# Design review: a nanobody against ribosomal protein bS6

A lone tryptophan stands out on the β-sheet of the bacterial small ribosomal subunit protein bS6, beside a hydrophobic patch rimmed with charged side chains. This sheet is the site for the nanobody reviewed here. All structures and binding outcomes below are computed predictions, and none comes from an experiment.

Target sequence: MNKYEIMFIVKPDVEEDARNAIIENFKKVLTNTEGTVDNVNEWGLRDLAYEIKDYTKGYYVVLDTTTTPANIAEFERLSRINANMLRHLTLRRD

Starting nanobody: QVQLVESGGGLVQVGGSLRLSCVVSGSKYSLIQIGWYRQAPGKRREMVADIMGYIYPKYAGSVKGRFTISRDNAKKTSYLQMNNVKPEDTGVYYCRLLQKGDYWGQGTQVTVSS

Folding the sequences together gives this model.
Amino acid sequence: MNKYEIMFIVKPDVEEDARNAIIENFKKVLTNTEGTVDNVNEWGLRDLAYEIKDYTKGYYVVLDTTTTPANIAEFERLSRINANMLRHLTLRRD
Amino acid sequence: QVQLVESGGGLVQVGGSLRLSCVVSGSKYSLIQIGWYRQAPGKRREMVADIMGYIYPKYAGSVKGRFTISRDNAKKTSYLQMNNVKPEDTGVYYCRLLQKGDYWGQGTQVTVSS
Repeated sequence: MNKYEIMFIVKPDVEEDARNAIIENFKKVLTNTEGTVDNVNEWGLRDLAYEIKDYTKGYYVVLDTTTTPANIAEFERLSRINANMLRHLTLRRD
Repeated sequence: QVQLVESGGGLVQVGGSLRLSCVVSGSKYSLIQIGWYRQAPGKRREMVADIMGYIYPKYAGSVKGRFTISRDNAKKTSYLQMNNVKPEDTGVYYCRLLQKGDYWGQGTQVTVSS
């Protein structure tokens, strides 16, 4: 397993309950079979540095995770197809 | 705590090049989102370049093709390479780090002369 820092940005008009469900689902994906989510940092609603999909704001979440490349690939796949996501990125730590 | 210190500003001739640096101290996170802004006299501060991770560089239209943003996470440093500078590039350049907080440097003056 490897250590990763993940950031994703949720559309600002997503309600808190739906946003929490997104976060919990990603935690389940990142811990599938093995792995841990070591930290969840909700940075909250922030102005974007530039407009994304006609939004000027986004809800930022940063995860620290120790997990498998397979779990990372599934997280990225789900993030690409999630209509409530503005951006996501994964950075391997070491 | 978190501090950002810009350097590399100064006088540069039209068509010349300059590299700005922004050193970040006091942060335990990677430089996930770091950007460069500028403020010309009498104008509002505007985004020049922003990089989210290593994947999503974004540039203001007025600098696209001329400026390049980069970062070195090991050195906790961001660079703004300014090429083919124009008089409208004159201003104070600031780096910005978006992490748990929103942090700005003190600024570095760039003056483009003919």

Numbering runs sequentially along each chain and follows no antibody scheme. Each mutant is made from, and compared with, the best design so far, called the incumbent.

## CDR1, CDR3 and the sheet around target Trp43

L31I seems to help predicted binding greatly, and the mutant becomes the incumbent. In CDR1, binder Leu31 has no steady partner, and isoleucine only grazes target Leu91, while binder Leu98 leaves target Arg46 and Tyr60. These contacts do not explain the gain; the β-branched side chain may favor a useful loop shape.

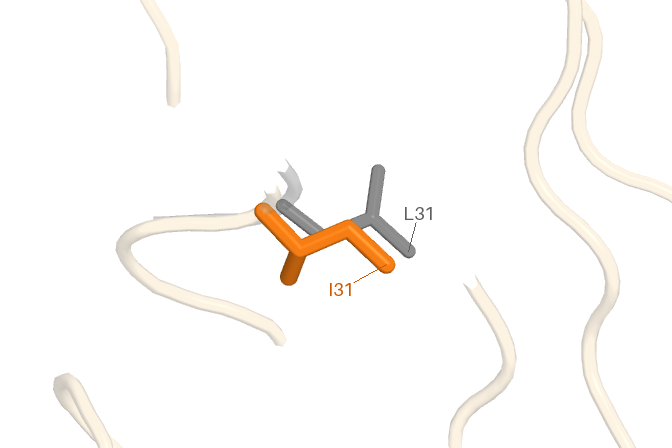
L31I, with the old side chain gray and the new one orange; target residues, blue in close-ups, are too distant to appear here. These views use one predicted model apiece and draw its polar contacts as dashes; the text follows the consensus of the predictions, so the two can differ.

The binder is altered by K100G, and its modelled grip loosens sharply. In CDR3, Lys100 rests against target Trp43 and hydrogen-bonds through its backbone to target Arg46. With glycine, no reliable complex emerges, perhaps because the tryptophan loses its cover and the loop becomes more flexible.

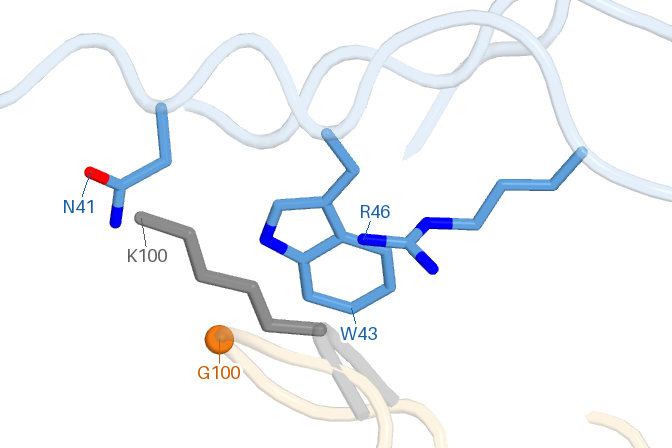
K100G beside target Asn41, Trp43 and Arg46.

The short version for Y29L: much worse predicted binding. Binder Tyr29 lies against target Glu5 and hydrogen-bonds to target Asn41. Leucine has neither the ring nor the hydroxyl, which may be why the binder's placement becomes uncertain.

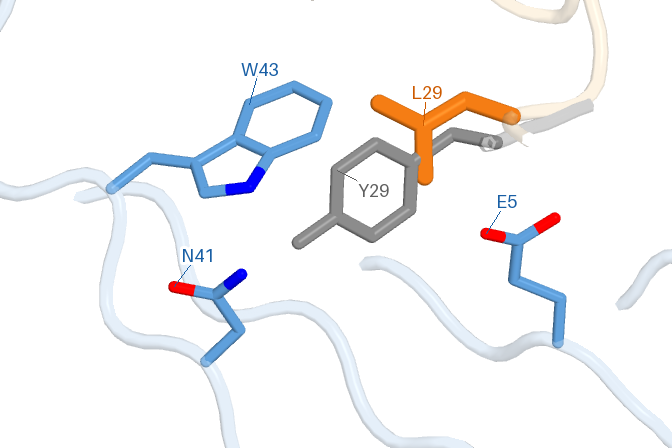
Y29L laid onto the incumbent's pose, with target Glu5, Asn41 and Trp43.

I32L appears to help predicted binding and is carried forward. Both side chains touch target Glu5, Met7, Trp43 and Val62, but leucine exchanges target Leu89 for Leu91. Moving the branch one carbon outward plausibly gives a better fit to this largely hydrophobic patch.

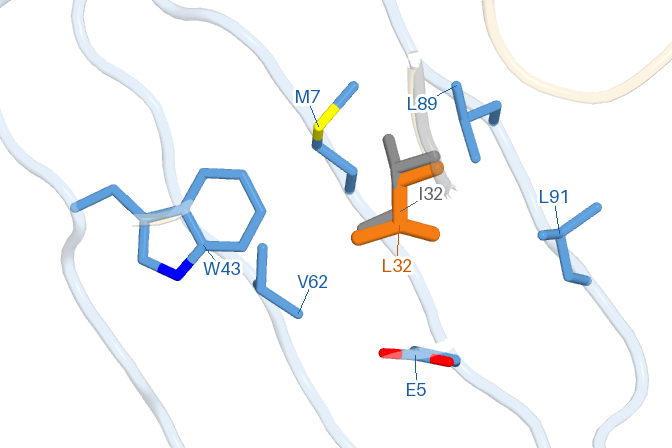
I32L among target Glu5, Met7, Trp43, Val62, Leu89 and Leu91.

## CDR2 and the flanks at target Tyr50, Arg87 and Arg46

With K58W, the computed grip stays about as it was, and the incumbent stands. Tryptophan leans on target Tyr50, as lysine does. Binder Met47 gains contact with target Ala49 and Tyr50, and binder Lys100 gains a hydrogen bond to target Asn41, while binder Gln33 loses its bond to target Tyr60.

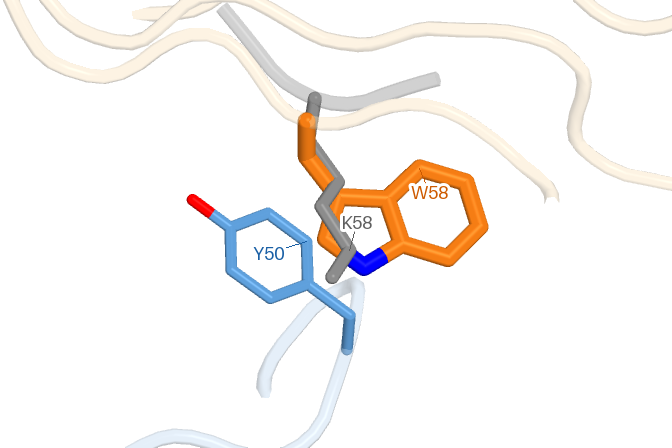
K58W next to target Tyr50.

For K100V, much worse binding is expected. The binder no longer docks convincingly. Valine is hydrophobic, but probably too short to lie along target Trp43 as the lysine's methylene chain can.

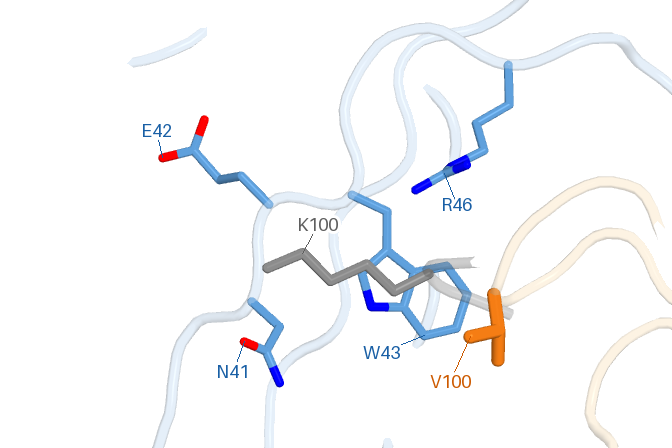
K100V with target Asn41, Glu42, Trp43 and Arg46.

Y56D seems to hurt predicted binding badly. Binder Tyr56 sits against target Arg87 and hydrogen-bonds to the backbone of target His88, whereas aspartate merely brushes target Tyr50. A negative charge might seem suited to arginine, but apparently cannot replace the ring's surface and reach. Binder Leu32 also loses target Trp43.

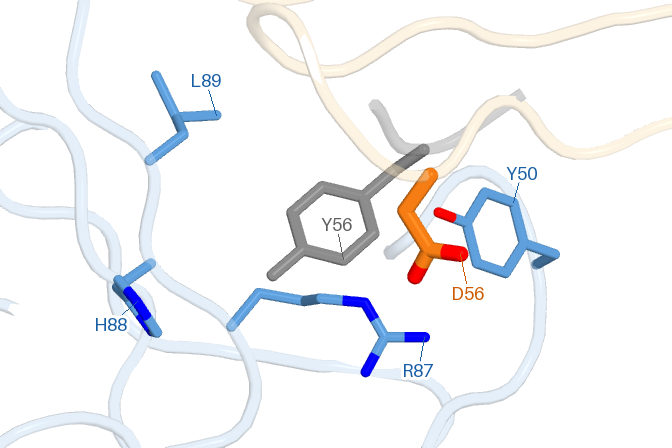
Y56D with target Tyr50, Arg87, His88 and Leu89.

Altering the binder by G53L greatly loosens its modelled hold. Glycine only skims target Leu89 and Leu91, while leucine presses into target Met7, Ile9, Arg87 and Leu89. However, binder Leu32 comes away from target Glu5, Trp43 and Val62, suggesting that the added bulk displaces CDR1 and costs more than it gains.

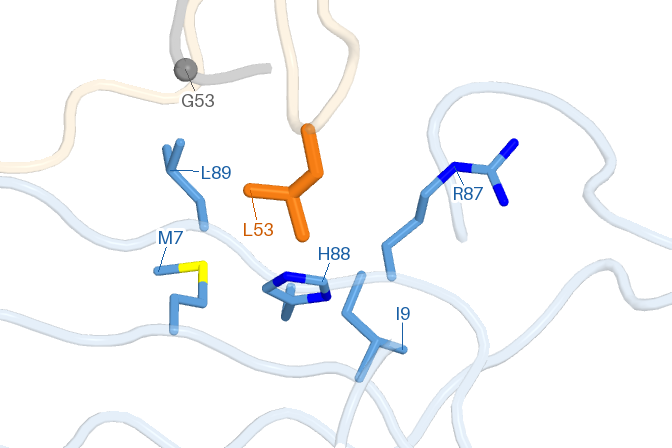
G53L with the incumbent laid onto the new pose, showing target Met7, Ile9, Arg87, His88 and Leu89.

In short, Q33M is predicted to bind far worse. Methionine cannot reproduce the hydrogen bond from binder Gln33 to target Tyr60, and no dependable pose results. That bond also disappears in K58W without penalty, so its loss alone is an incomplete explanation.

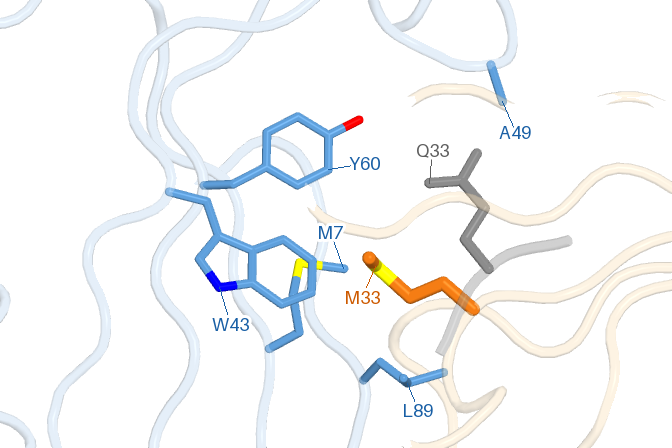
Q33M amid target Met7, Trp43, Ala49, Tyr60 and Leu89.

Y56K looks very harmful to predicted binding. The binder's position becomes uncertain. Lysine gives up the tyrosine ring and the hydroxyl suited to the backbone of target His88, and its charge may also be repelled by target Arg87.

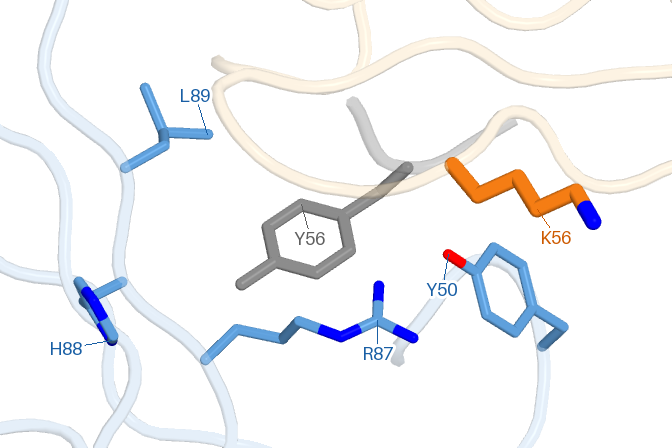
Y56K laid onto the incumbent's pose, near target Tyr50, Arg87, His88 and Leu89.

K100G recurs, now in the binder carrying Leu32, and the computed grip again weakens sharply. Once more there is no trustworthy pose, so the change in CDR1 apparently cannot make up for removing the lysine from target Trp43.

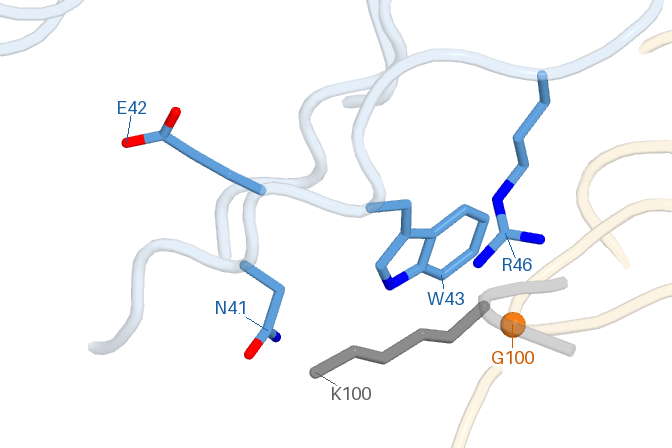
K100G with target Asn41, Glu42, Trp43 and Arg46.

Y56E is expected to bind much worse. Glutamate reaches further than aspartate, yet finds no lasting partner, even in target Arg87. CDR1 contacts shift too: binder Ile31 takes over target Glu5 and Met7 from binder Leu32, and binder Ser30 loses a hydrogen bond to that glutamate. Charge again seems a poor substitute for tyrosine.

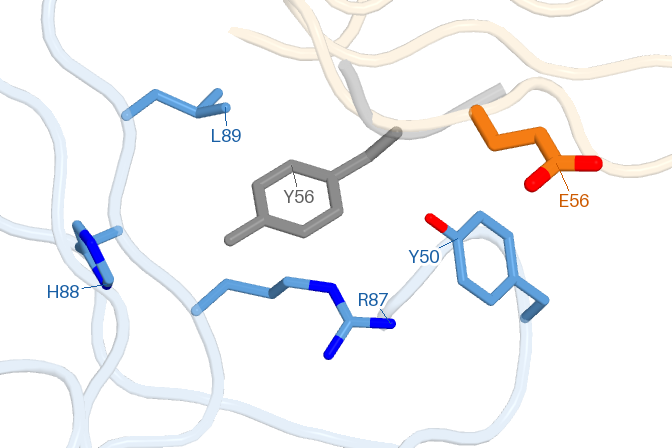
Y56E with target Tyr50, Arg87, His88 and Leu89.

M52A seems to damage predicted binding severely. In the incumbent, binder Met52 nestles among target Ile9, Tyr50 and Arg87. Alanine probably leaves a gap where the long, flexible side chain fits, and the mutant cannot be placed with confidence.

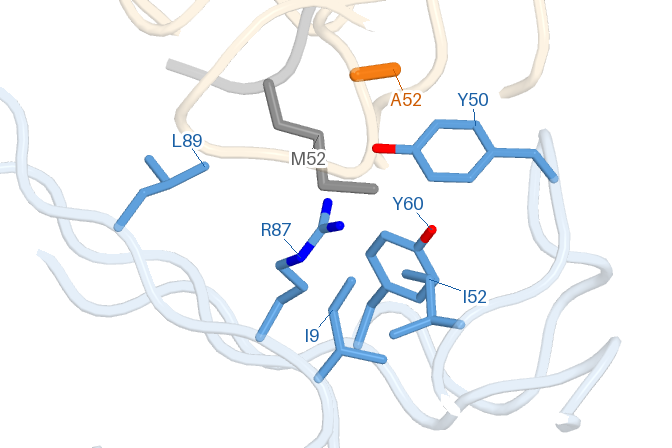
M52A laid onto the incumbent's pose, with target Ile9, Tyr50, Ile52, Tyr60, Arg87 and Leu89.

## The rim at target Asn41 and Glu5

The binder is altered by K100L, leaving its modelled grip far looser. Leucine offers more hydrophobic surface than valine but still yields no credible complex. Lysine's length and charge may both matter, since a cation can interact favorably with an aromatic face like that of target Trp43.

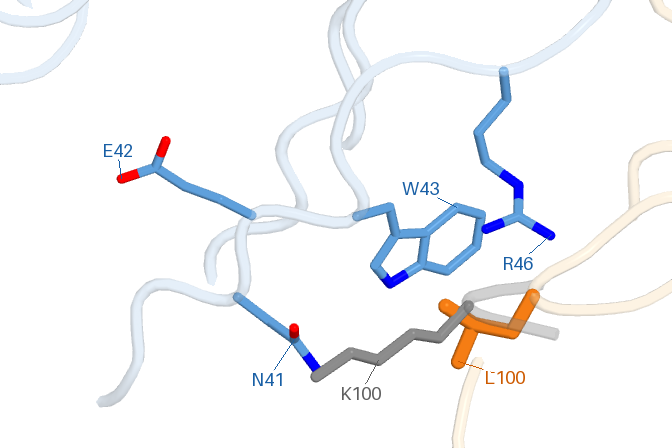
K100L with target Asn41, Glu42, Trp43 and Arg46.

The short version for S30K: binding is predicted to be far weaker. Binder Ser30 hydrogen-bonds to target Glu5 through both backbone and side chain. Lysine could in principle form a salt bridge there, but the docking becomes unreliable, suggesting that serine's compact geometry matters more than complementary charge.

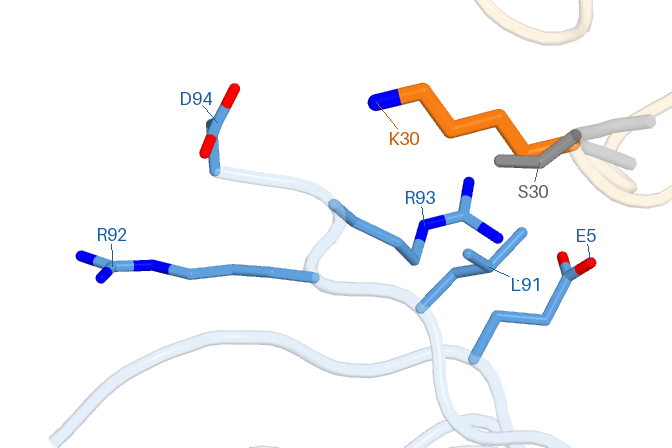
S30K with target Glu5, Leu91, Arg92, Arg93 and Asp94.

Y29F appears to hurt predicted binding greatly. Without the hydroxyl, the ring cannot hydrogen-bond to target Asn41 and hardly reaches target Glu5. Binder Leu32 also loses target Trp43, and binder Met52 loses target Tyr50. Together with Y29L, this points to a role for the hydroxyl in seating the loop.

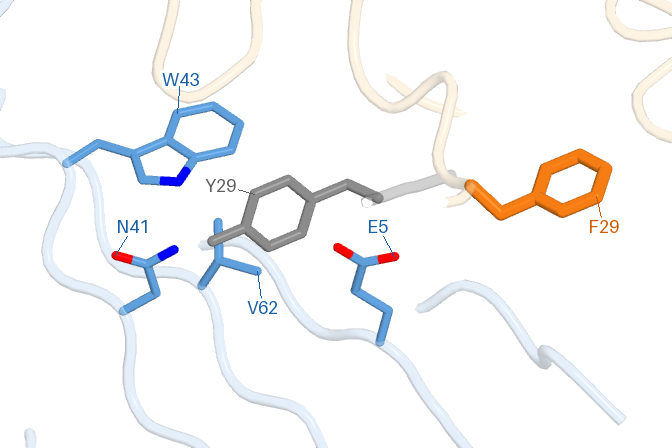
Y29F with target Glu5, Asn41, Trp43 and Val62.

## CDR2 between target Leu91 and Tyr50

Y54K loosens the binder's computed grip. Tyrosine covers target Leu91, whereas lysine makes no stable contact, plausibly because a charged chain suits that surface poorly. Binder Tyr29 and Leu32 also lose target Glu5, and binder Tyr56 loses its bond to target His88.

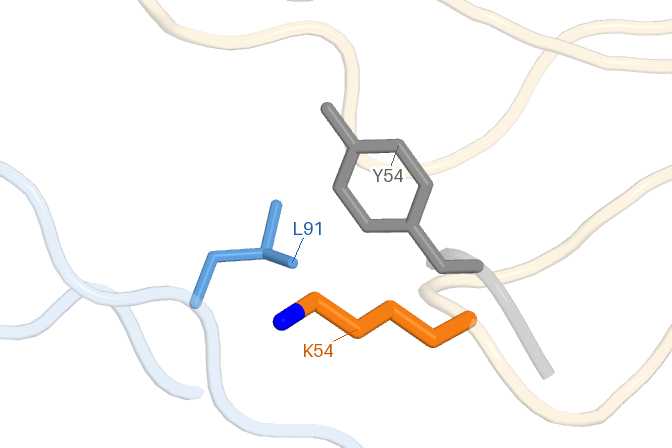
Y54K beside target Leu91.

For P57I, better binding is predicted, and the mutant becomes the incumbent. Neither residue holds a contact with the target, so the effect is presumably indirect, perhaps through release of proline's backbone constraint. Binder Met52 trades target Tyr50 for Met7 and Leu89, and binder Met47 picks up that tyrosine. The bond from binder Gln33 to target Tyr60 is lost.

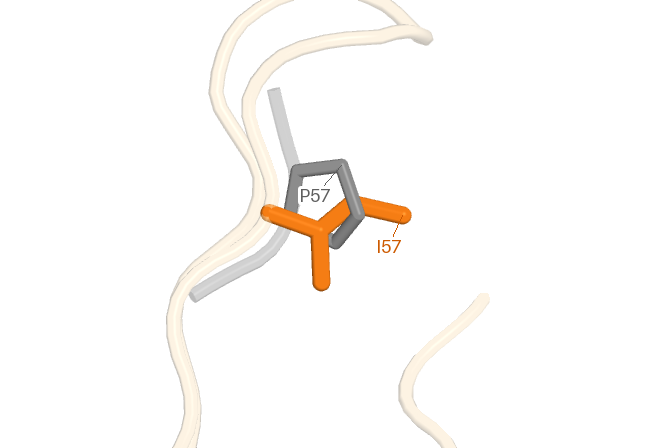
P57I, with no target residue near enough to draw.

K58H seems to matter little for predicted binding, so lysine stays. Histidine keeps the contact with target Tyr50, which apparently accepts varied partners. Binder Lys100 loses a hydrogen bond to target Asn41 at no evident cost.

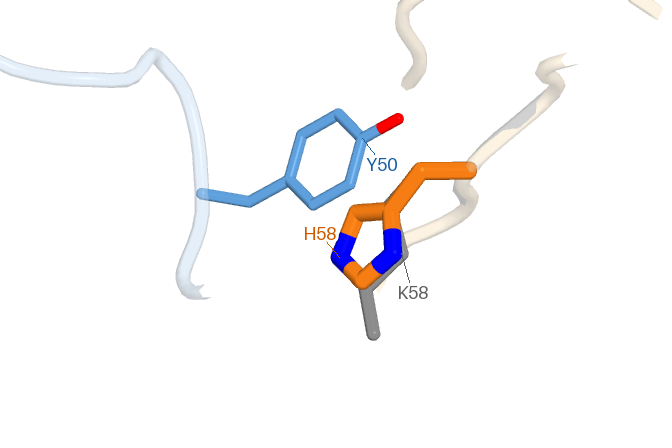
K58H next to target Tyr50.

## The whole interface

The best design carries L31I, I32L and P57I. It is predicted to bind far better than the starting nanobody, and its interface is modelled with confidence.

Final sequence: QVQLVESGGGLVQVGGSLRLSCVVSGSKYSILQIGWYRQAPGKRREMVADIMGYIYIKYAGSVKGRFTISRDNAKKTSYLQMNNVKPEDTGVYYCRLLQKGDYWGQGTQVTVSS

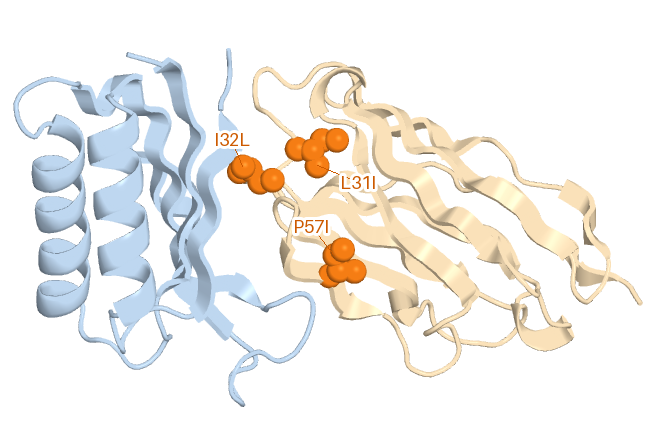
The final complex, with the target pale blue, the binder pale orange and the side chains changed by L31I, I32L and P57I as orange spheres.

The predictions favor a binder that covers the hydrophobic sheet with fitted aliphatic side chains: Leu32 over target Met7, Trp43, Val62 and Leu91, and Met52 over target Met7, Ile9, Arg87 and Leu89. Isoleucines at binder positions 31 and 57 appear to help indirectly.

Around that center, they favor binder Ser30 for hydrogen bonds to target Glu5, and binder Lys100 along target Trp43, bonded to target Asn41 and Arg46. The binder's tyrosines are worth keeping: Tyr54 on target Leu91, Tyr56 at target Arg87 and His88, and Tyr29 on target Glu5, although its earlier bond to target Asn41 is absent from the final model. Binder position 58 is tolerant, accepting lysine, histidine or tryptophan.

In the binder, the predictions argue against charged replacements at 30, 54 and 56, bulk at Gly53, truncation of Met52, methionine at 33, removal of the Tyr29 hydroxyl, and glycine or aliphatic substitutes for Lys100.